The target is an MmyB-like transcription regulator ligand binding domain-containing protein from Bifidobacterium.

Target sequence: MEFQPMIHPRIHRTHPDIDQQDILEVWRNALVSAPVINSQGSRKVWLTLGFDGQGRLMELASVNDDARLWMVFHAMTPPSRKTLREFLTRGRD

Starting nanobody, numbered sequentially rather than by an antibody scheme: EVQLVESGGGLVQTGDSLRLSCAASGSIDNYIALAWFRQAPGKQRELVARVARDSPPFYADFAKVRFTISRDTAKQTVYLQMSSLRPEDTAVYYCAVLLAGDAYWGQGTQVTVSS

Co-folded model of the target and the binder:
Amino acid sequence: MEFQPMIHPRIHRTHPDIDQQDILEVWRNALVSAPVINSQGSRKVWLTLGFDGQGRLMELASVNDDARLWMVFHAMTPPSRKTLREFLTRGRD
Amino acid sequence: EVQLVESGGGLVQTGDSLRLSCAASGSIDNYIALAWFRQAPGKQRELVARVARDSPPFYADFAKVRFTISRDTAKQTVYLQMSSLRPEDTAVYYCAVLLAGDAYWGQGTQVTVSS
């Protein structure tokens, strides 16, 4: 992806072992991305899976108001089982 | 539960080609994604190539023209064909497979490109 997302500062506050650089590495090198059908509000939520620069598998959740304005509001390592299963039934990043 | 073993690395000269192999100990037919990463000394791992199921392959900018990811379904093996190698490609190359239950890495294979 050519544009860096905005990263919600709450992520590091709640997950001190995940910093902005870790999230940016996952974003830049994402393996798969898919929209979540059951999104709250008017914004579509996207789940992303990828490895950070340390080799940790991480899930990200993000929203996009237009094609170039992304906000990552959730990051978790390792990913939840639900997130992994979601991608097994899809196949597009 | 799945083990990955990379092979095919070695010492080569600038301009040479190599094919890296990643043999899986079990079925990877239900993969979410297959990928190759590399890590040069003192640097973080970086994506080289990946393919998600039902999607075309994606390549990092440095790999787009020179490298090809593929797999042999019958052999449960993932490949990275590398051509026009440069000293900057010197790194340990890691295979990664993402399945529904877990993610797996190989132990890596060294590629060294002399000038």
């Amino acid at each position: 992806m050519e544009f860096q997302p905005m990263i919600h500062p709450r992520i590091h506050r709640t997950h001190p072992d995940i910093d902005q650089q870790d999230i940016l590495e996952v974003w830049r090198n994402a393996l798969v991305s898919a929209p979540v059908i059951n999104s709250q509000g008017s914004r579509k939520v996207w789940l992303t899976l990828g490895f950070d620069g340390q080799g940790r598998l991480m899930e990200l959740a993000s929203v996009n108001d237009d094609a170039r304005l992304w906000m990552v509001f959730h990051a978790m390592t390792p990913p939840s089982r639900k997130t992994l299963r979601e991608f097994l039934t899809r196949g597009r990043d | 539960e799945v083990q990955l073993v990379e092979s095919g690395g070695g010492l080569v000269q600038t301009g040479d080609s190599l094919r890296l192999s990643c043999a899986a100990s079990g079925s990877i037919d239900n993969y979410i994604a297959l990928a190759w990463f590399r890590q040069a000394p003192g640097k973080q791992r970086e994506l080289v190539a990946r393919v998600a199921r039902d999607s075309p392959p994606f390549y990092a900018d440095f790999a787009k023209v020179r490298f090809t990811i593929s797999r042999d379904t019958a052999k449960q093996t993932v490949y990275l064909q590398m051509s026009s190698l440069r000293p900057e490609d010197t790194a340990v190359y890691y295979c990664a497979v993402l399945l529904a239950g877990d993610a797996y890495w190989g132990q890596g294979t060294q590629v060294t490109v002399s000038s």

Every structure here is model-generated, and every effect on binding is predicted by scoring those structures, not measured.

What happens when the nanobody takes Ile32Leu in its CDR1 loop and Arg53Tyr in CDR2? The variant scores about level with the parent sequence, which stays in place. Ile32 touches the target's Val32, Phe87 and Leu88, while leucine keeps only Phe87. Meanwhile, Tyr53 settles against the target's Val32 and Arg90, where arginine only grazed Leu88 and Arg92. A loss at one position may offset a gain at the other.

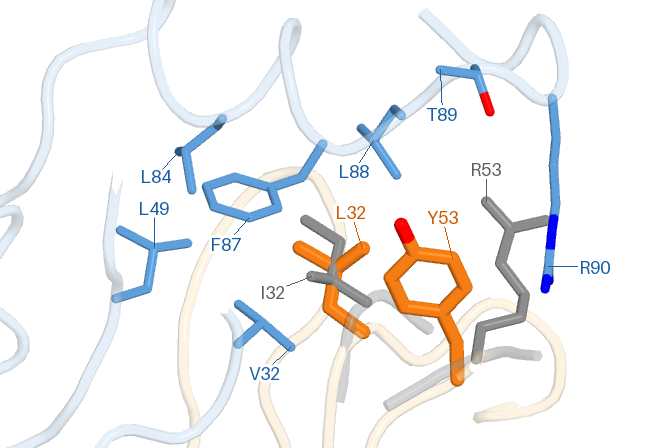
Ile32Leu and Arg53Tyr near the target's Val32, Phe87, Leu88 and Arg90, with old side chains in gray, new ones in orange and target residues in blue. These views use one predicted model apiece and draw its polar contacts as dashes; a bond that most other predictions lack is treated as absent in the text.

Do the neighboring CDR2 edits Asp54Gly and Ser55Lys make a difference? The score hardly moves, and neither is kept. Asp54 only brushes the target's Gly91, and Gly54, Ser55 and Lys55 make no lasting contact. The binder's Arg50 does gain a contact with the target's Ala30, but the edited positions seem too peripheral for their change in charge to matter.

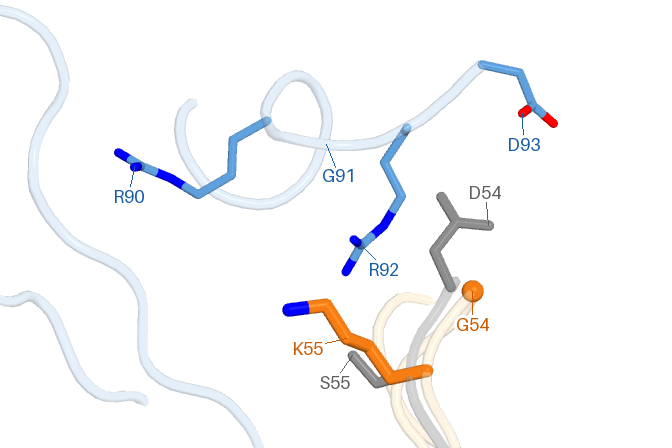
Asp54Gly and Ser55Lys with the target's Arg90, Gly91, Arg92 and Asp93.

How about Ala35Ile in CDR1 with Arg53Leu in CDR2? This pair scores far below the parent sequence and is dropped. Both original residues make only glancing contacts, Ala35 with the target's Leu31 and Arg53 with its Leu88 and Arg92. The variant cannot be placed reliably on the target, so its contacts cannot tell us which edit is responsible.

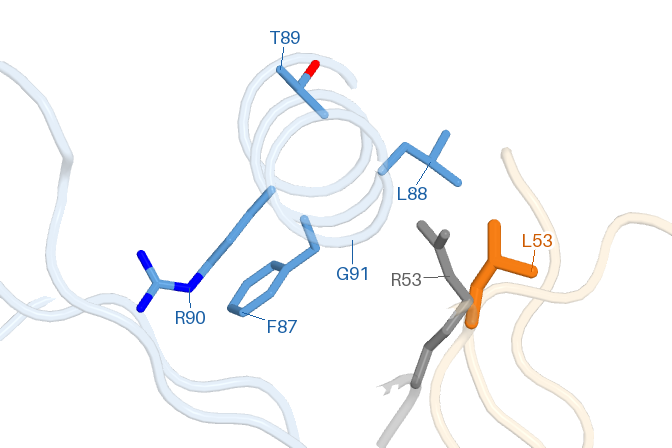
Arg53Leu with the target's Phe87, Leu88, Arg90 and Gly91.

What does Leu98Ile do in CDR3? It scores about the same as the parent sequence, so leucine stays. Leu98 lies against Leu49 and Leu57 on the target's strands. Isoleucine, which branches closer to the backbone, keeps Leu57 and trades Leu49 for Leu31 and Phe51. In this setting, the two sets of hydrophobic contacts appear roughly equivalent.

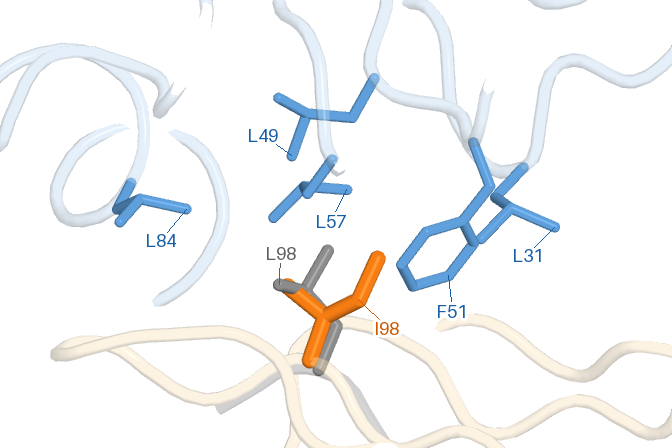
Leu98Ile among the target's Leu31, Leu49, Phe51 and Leu57.

And Ala103Gly, further along CDR3? The variant scores above the parent sequence and takes its place. Alanine's methyl group rests on the target's Phe51, whereas glycine only skims Phe51 and Leu57, so the contacts alone do not explain the gain. Removing the side chain may relieve crowding, or let the loop adopt a backbone shape that fits these strands better.

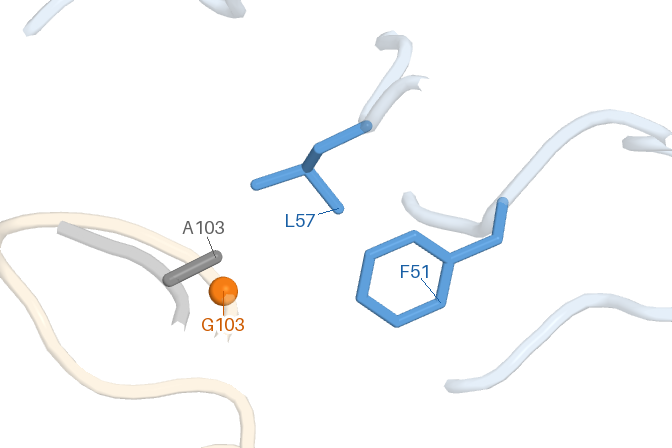
Ala103Gly beside the target's Phe51 and Leu57.

With Gly103 in place, how do Leu98Ile and Ala100Gly fare in CDR3? They score far above the parent sequence, and both are carried forward. Leu98 by now touches the target's Leu31, Leu49 and Leu57; isoleucine holds these and adds Phe51. Gly100 gives up alanine's contact with the target's Leu88.

Elsewhere, the binder's Asn30 gains a hydrogen bond to the target's Arg92, its Ala35 and Leu47 meet the target's Leu31, and its Gln44 leaves the target's Gly53. Since Leu98Ile alone was neutral earlier, the glycines may help isoleucine seat on this hydrophobic patch, though neither edit can be credited separately.

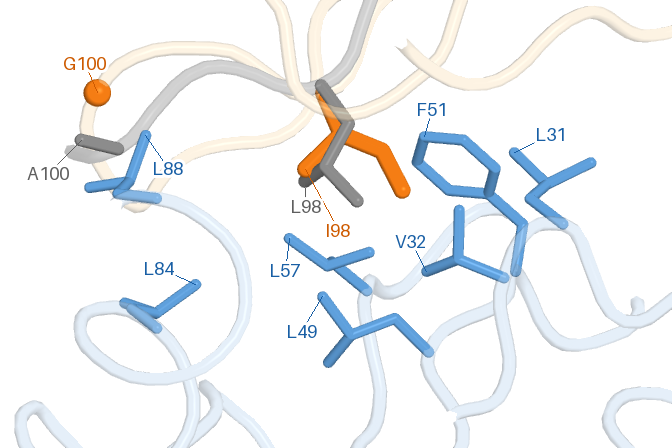
Leu98Ile and Ala100Gly with the target's Leu31, Leu49, Phe51, Leu57 and Leu88.

What if Ile32Phe in CDR1 accompanies the reversal Ile98Leu? The result falls far below the parent sequence, and both isoleucines stay. Phe32 keeps the target's Leu88 but loses Val32 and Phe87, while Leu98 loses the target's Phe51. The contacts just gained by the binder's Asn30, Ala35 and Leu47 also disappear. That suggests a shift across the interface, which either edit could cause.

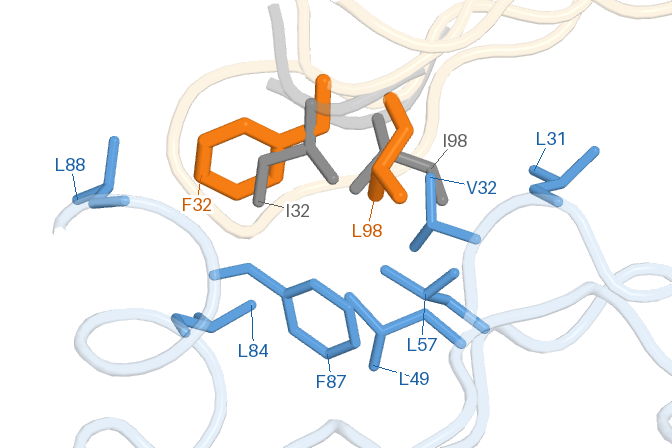
Ile32Phe and Ile98Leu with the target's Leu31, Val32, Leu49, Leu57, Phe87 and Leu88.

How does CDR3 respond to Ile98Met and Gly103Thr? The variant scores far below the parent sequence and is set aside. It yields no dependable model of the complex. In the parent sequence, both positions lie by the target's Phe51 and Leu57, so a longer, flexible methionine or a branched threonine could each disturb the fit there.

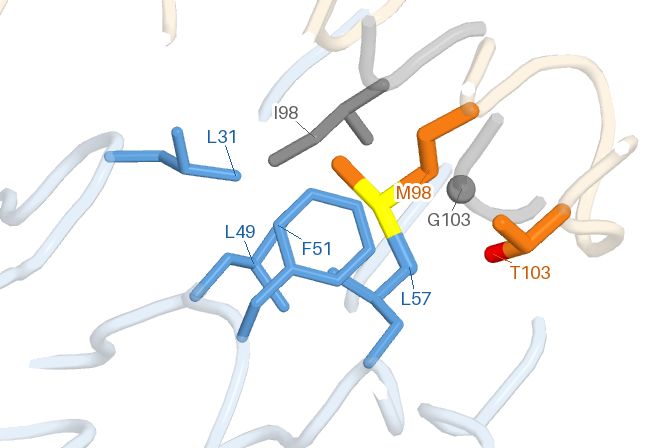
Ile98Met and Gly103Thr near the target's Leu31, Leu49, Phe51 and Leu57.

What does Ile32Phe do by itself? It too lands far below the parent sequence, so this edit is enough for a large drop and is not kept. The ring touches the target's Leu84 and Leu88 in place of isoleucine's Val32, Phe87 and Leu88. The binder's Asn30, Leu47 and Ile98 also lose the target's Arg92, Leu31 and Leu49, respectively. Phenylalanine is hydrophobic, but its bulk plausibly pushes the surrounding interface out of position.

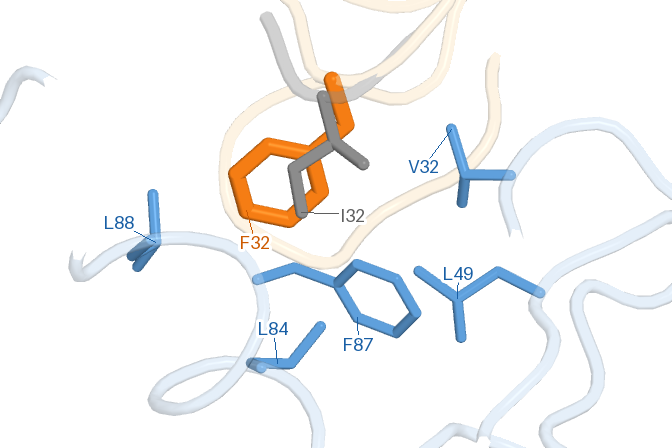
Ile32Phe with the target's Val32, Leu84, Phe87 and Leu88.

What comes of Ala35Pro in CDR1 together with Gly100Leu in CDR3? Scoring above the parent sequence, this variant becomes the new one. Pro35 keeps alanine's contact with the target's Leu31. Leu100 reaches Leu84, Arg85 and Leu88 on a target helix, where glycine had no stable partner. The binder's Arg45 also gains a backbone hydrogen bond to the target's Arg28, while its Ile32 loses the target's Val32.

Covering the helix's leucines with another leucine is an appealing explanation. However, proline could contribute by restricting the backbone, and the two edits are not tested apart.

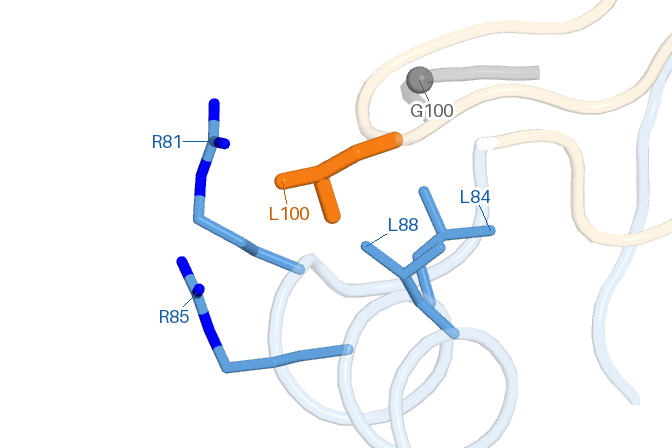
Gly100Leu beside the target's Arg81, Leu84, Arg85 and Leu88.

How does Gly103Tyr, an aromatic edit in CDR3, compare? It scores far below the parent sequence, and glycine stays. No trustworthy binding arrangement emerges, but glycine already sits at the edge of the target's Phe51 and Leu57. Limited room would fit everything tried here: glycine outscores alanine, and the threonine and tyrosine variants both drop sharply.

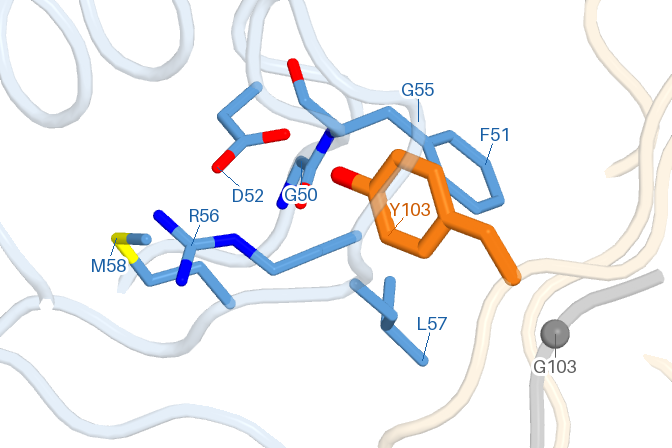
Gly103Tyr laid onto the parent sequence's pose, with the target's Phe51, Gly55 and Leu57.

What about Ala52Val in CDR2 plus Ile98Phe in CDR3? Together they score far below the parent sequence and are discarded. Ala52 lightly touches the target's Val32, and Ile98 nestles among its Leu31, Leu49, Phe51 and Leu57. Both edits add bulk, so crowding is plausible, but the modelled complex is too uncertain to show where.

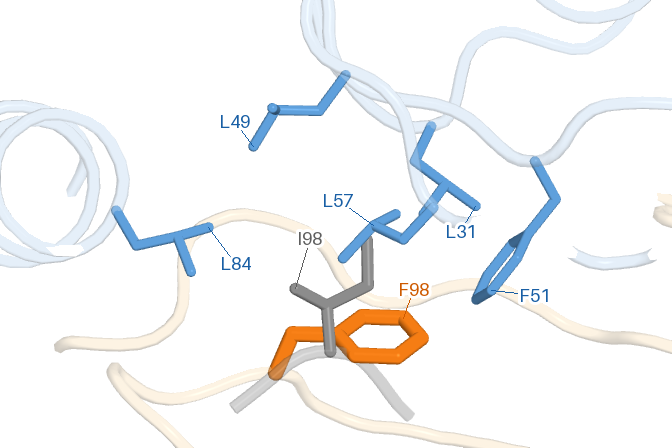
Ile98Phe among the target's Leu31, Leu49, Phe51 and Leu57.

What is the effect of Arg50Leu in CDR2? The score ends up far below that of the parent sequence, so arginine remains. Arg50 both lies against the target's Leu31 and hydrogen-bonds to its backbone. A leucine side chain offers hydrophobic surface but cannot make that bond. Losing this polar anchor may be why the variant finds no convincing position on the target.

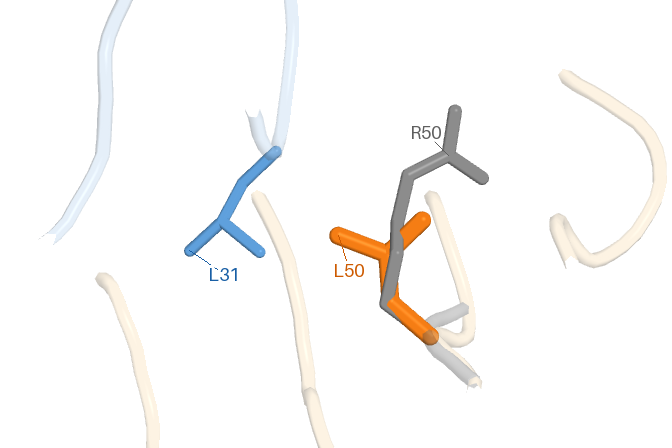
Arg50Leu laid onto the parent sequence's pose, with the target's Leu31.

Where do Asn30Gly in CDR1 and Arg53Trp in CDR2 leave the design? They put it below the parent sequence and are not adopted. Gly30 loses asparagine's hydrogen bond to the target's Arg92 and only grazes Leu88. Trp53 rests on the target's Gly91 and removes a positive charge that sat close to Arg92. Easing that repulsion sounds helpful, but any benefit is apparently outweighed.

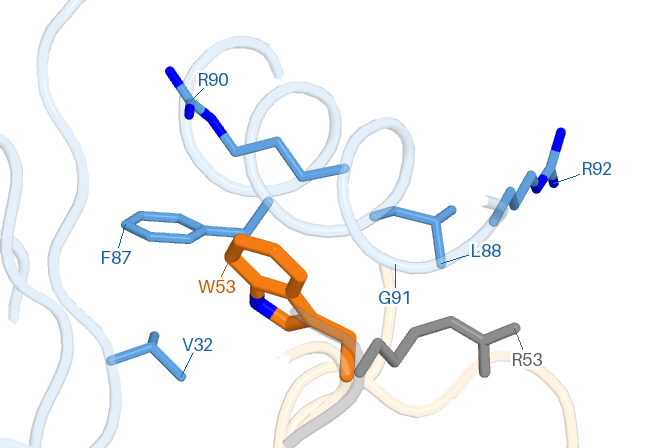
Arg53Trp with the target's Leu88, Arg90, Gly91 and Arg92.

Does trimming a carbon with Ile32Val in CDR1 change things? The variant scores below the parent sequence, and isoleucine stays. Ile32 now touches the target's Leu84, Phe87 and Leu88, and the shorter valine misses Leu84. The binder's Arg53 and Asp54 pick up the target's Leu88 and Arg90, respectively, but these contacts seem not to compensate for a less well filled hydrophobic site.

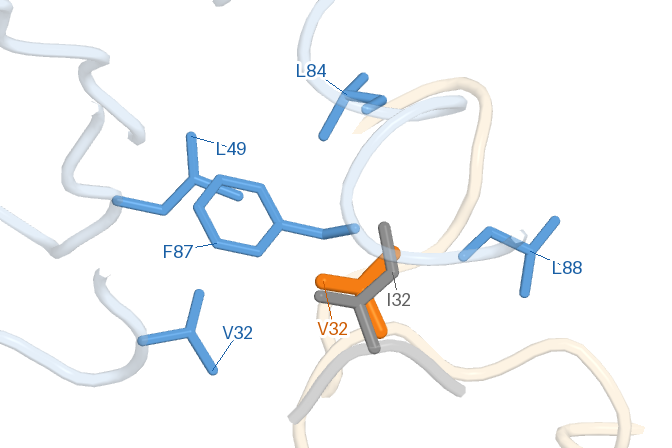
Ile32Val with the target's Leu84, Phe87 and Leu88.

How does Asn30Gly fare on its own? It roughly ties with the parent sequence, which is retained. The hydrogen bond to the target's Arg92 again gives way to a faint contact with Leu88, so that bond appears to add little, perhaps because water can replace it. This points to Arg53Trp, alone or in combination, as the source of the earlier pair's decline.

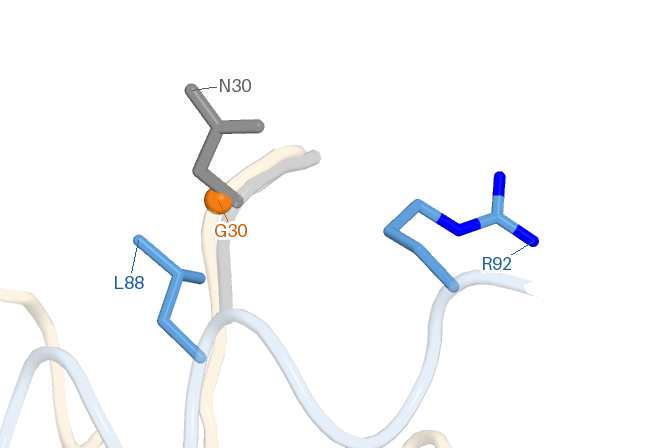
Asn30Gly near the target's Leu88 and Arg92.

What happens with Ile32Tyr in CDR1? It scores far below the parent sequence and is rejected. Isoleucine's partners, the target's Leu84, Phe87 and Leu88, are all nonpolar, and tyrosine brings them a large ring with a polar hydroxyl. Its placement is too uncertain to read contacts from, but a poor fit would agree with the phenylalanine result.

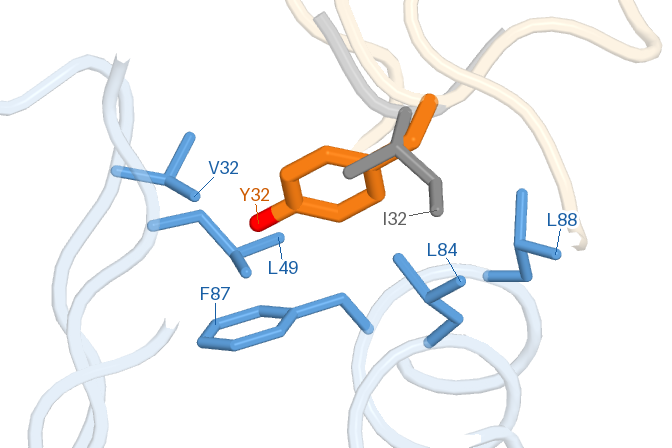
Ile32Tyr with the target's Val32, Leu84, Phe87 and Leu88.

And Ile32Trp in CDR1 paired with Leu100Trp in CDR3? This variant comes in far below the parent sequence, and neither edit is kept. Ile32 and Leu100 share the target's Leu84 and Leu88, so two tryptophans may overcrowd that helix. With no reliable structure and no separate test, the effect of Leu100Trp itself remains unknown.

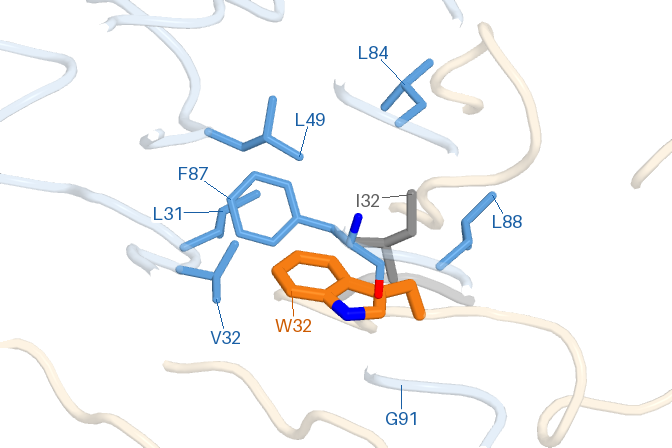
Ile32Trp with the target's Val32, Leu84, Phe87 and Leu88.

The best design overall carries Ala35Pro, Leu98Ile, Ala100Leu and Ala103Gly relative to the starting nanobody. It scores far above that starting point, and its interface is predicted with confidence.

Final sequence: EVQLVESGGGLVQTGDSLRLSCAASGSIDNYIALPWFRQAPGKQRELVARVARDSPPFYADFAKVRFTISRDTAKQTVYLQMSSLRPEDTAVYYCAVILLGDGYWGQGTQVTVSS

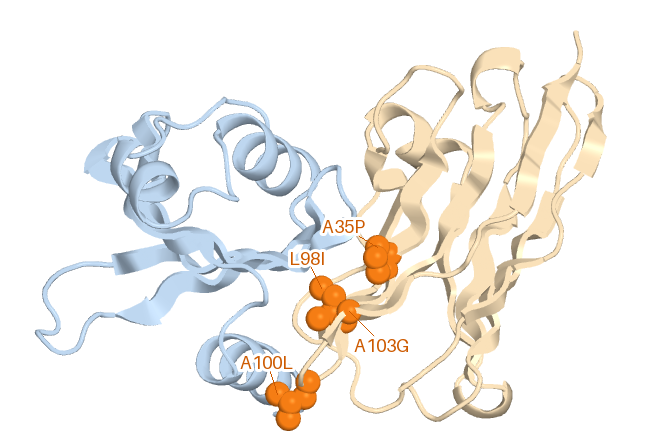
The final complex, with the target in pale blue, the binder in pale orange and side chains that differ from the start as orange spheres.

The predictions favor a binder that covers two hydrophobic areas of this target with closely fitting side chains. On the target's strands, Leu31, Leu49, Phe51 and Leu57 are best served by isoleucine at binder position 98, with glycine at 103. Around them, the binder's Ala33, Pro35, Phe37, Leu47, Ala96 and Trp105 meet the target's Leu31 or Phe51, though of these only position 35 was varied. Arginine is favored at binder position 50, probably for its hydrogen bond to the target's Leu31 backbone.

On the target's helix, Leu84, Phe87 and Leu88 suit medium-sized aliphatic residues: isoleucine at binder position 32 and, at least alongside Pro35, leucine at 100. Binder positions 30, 54 and 55 appear more forgiving. For predicted binding, the things to avoid are an aromatic ring or the shorter valine at 32, a side chain at 103, and the loss of Arg50. Methionine or phenylalanine at 98 and tryptophan at 53 also look unfavorable, although each was seen only alongside another edit.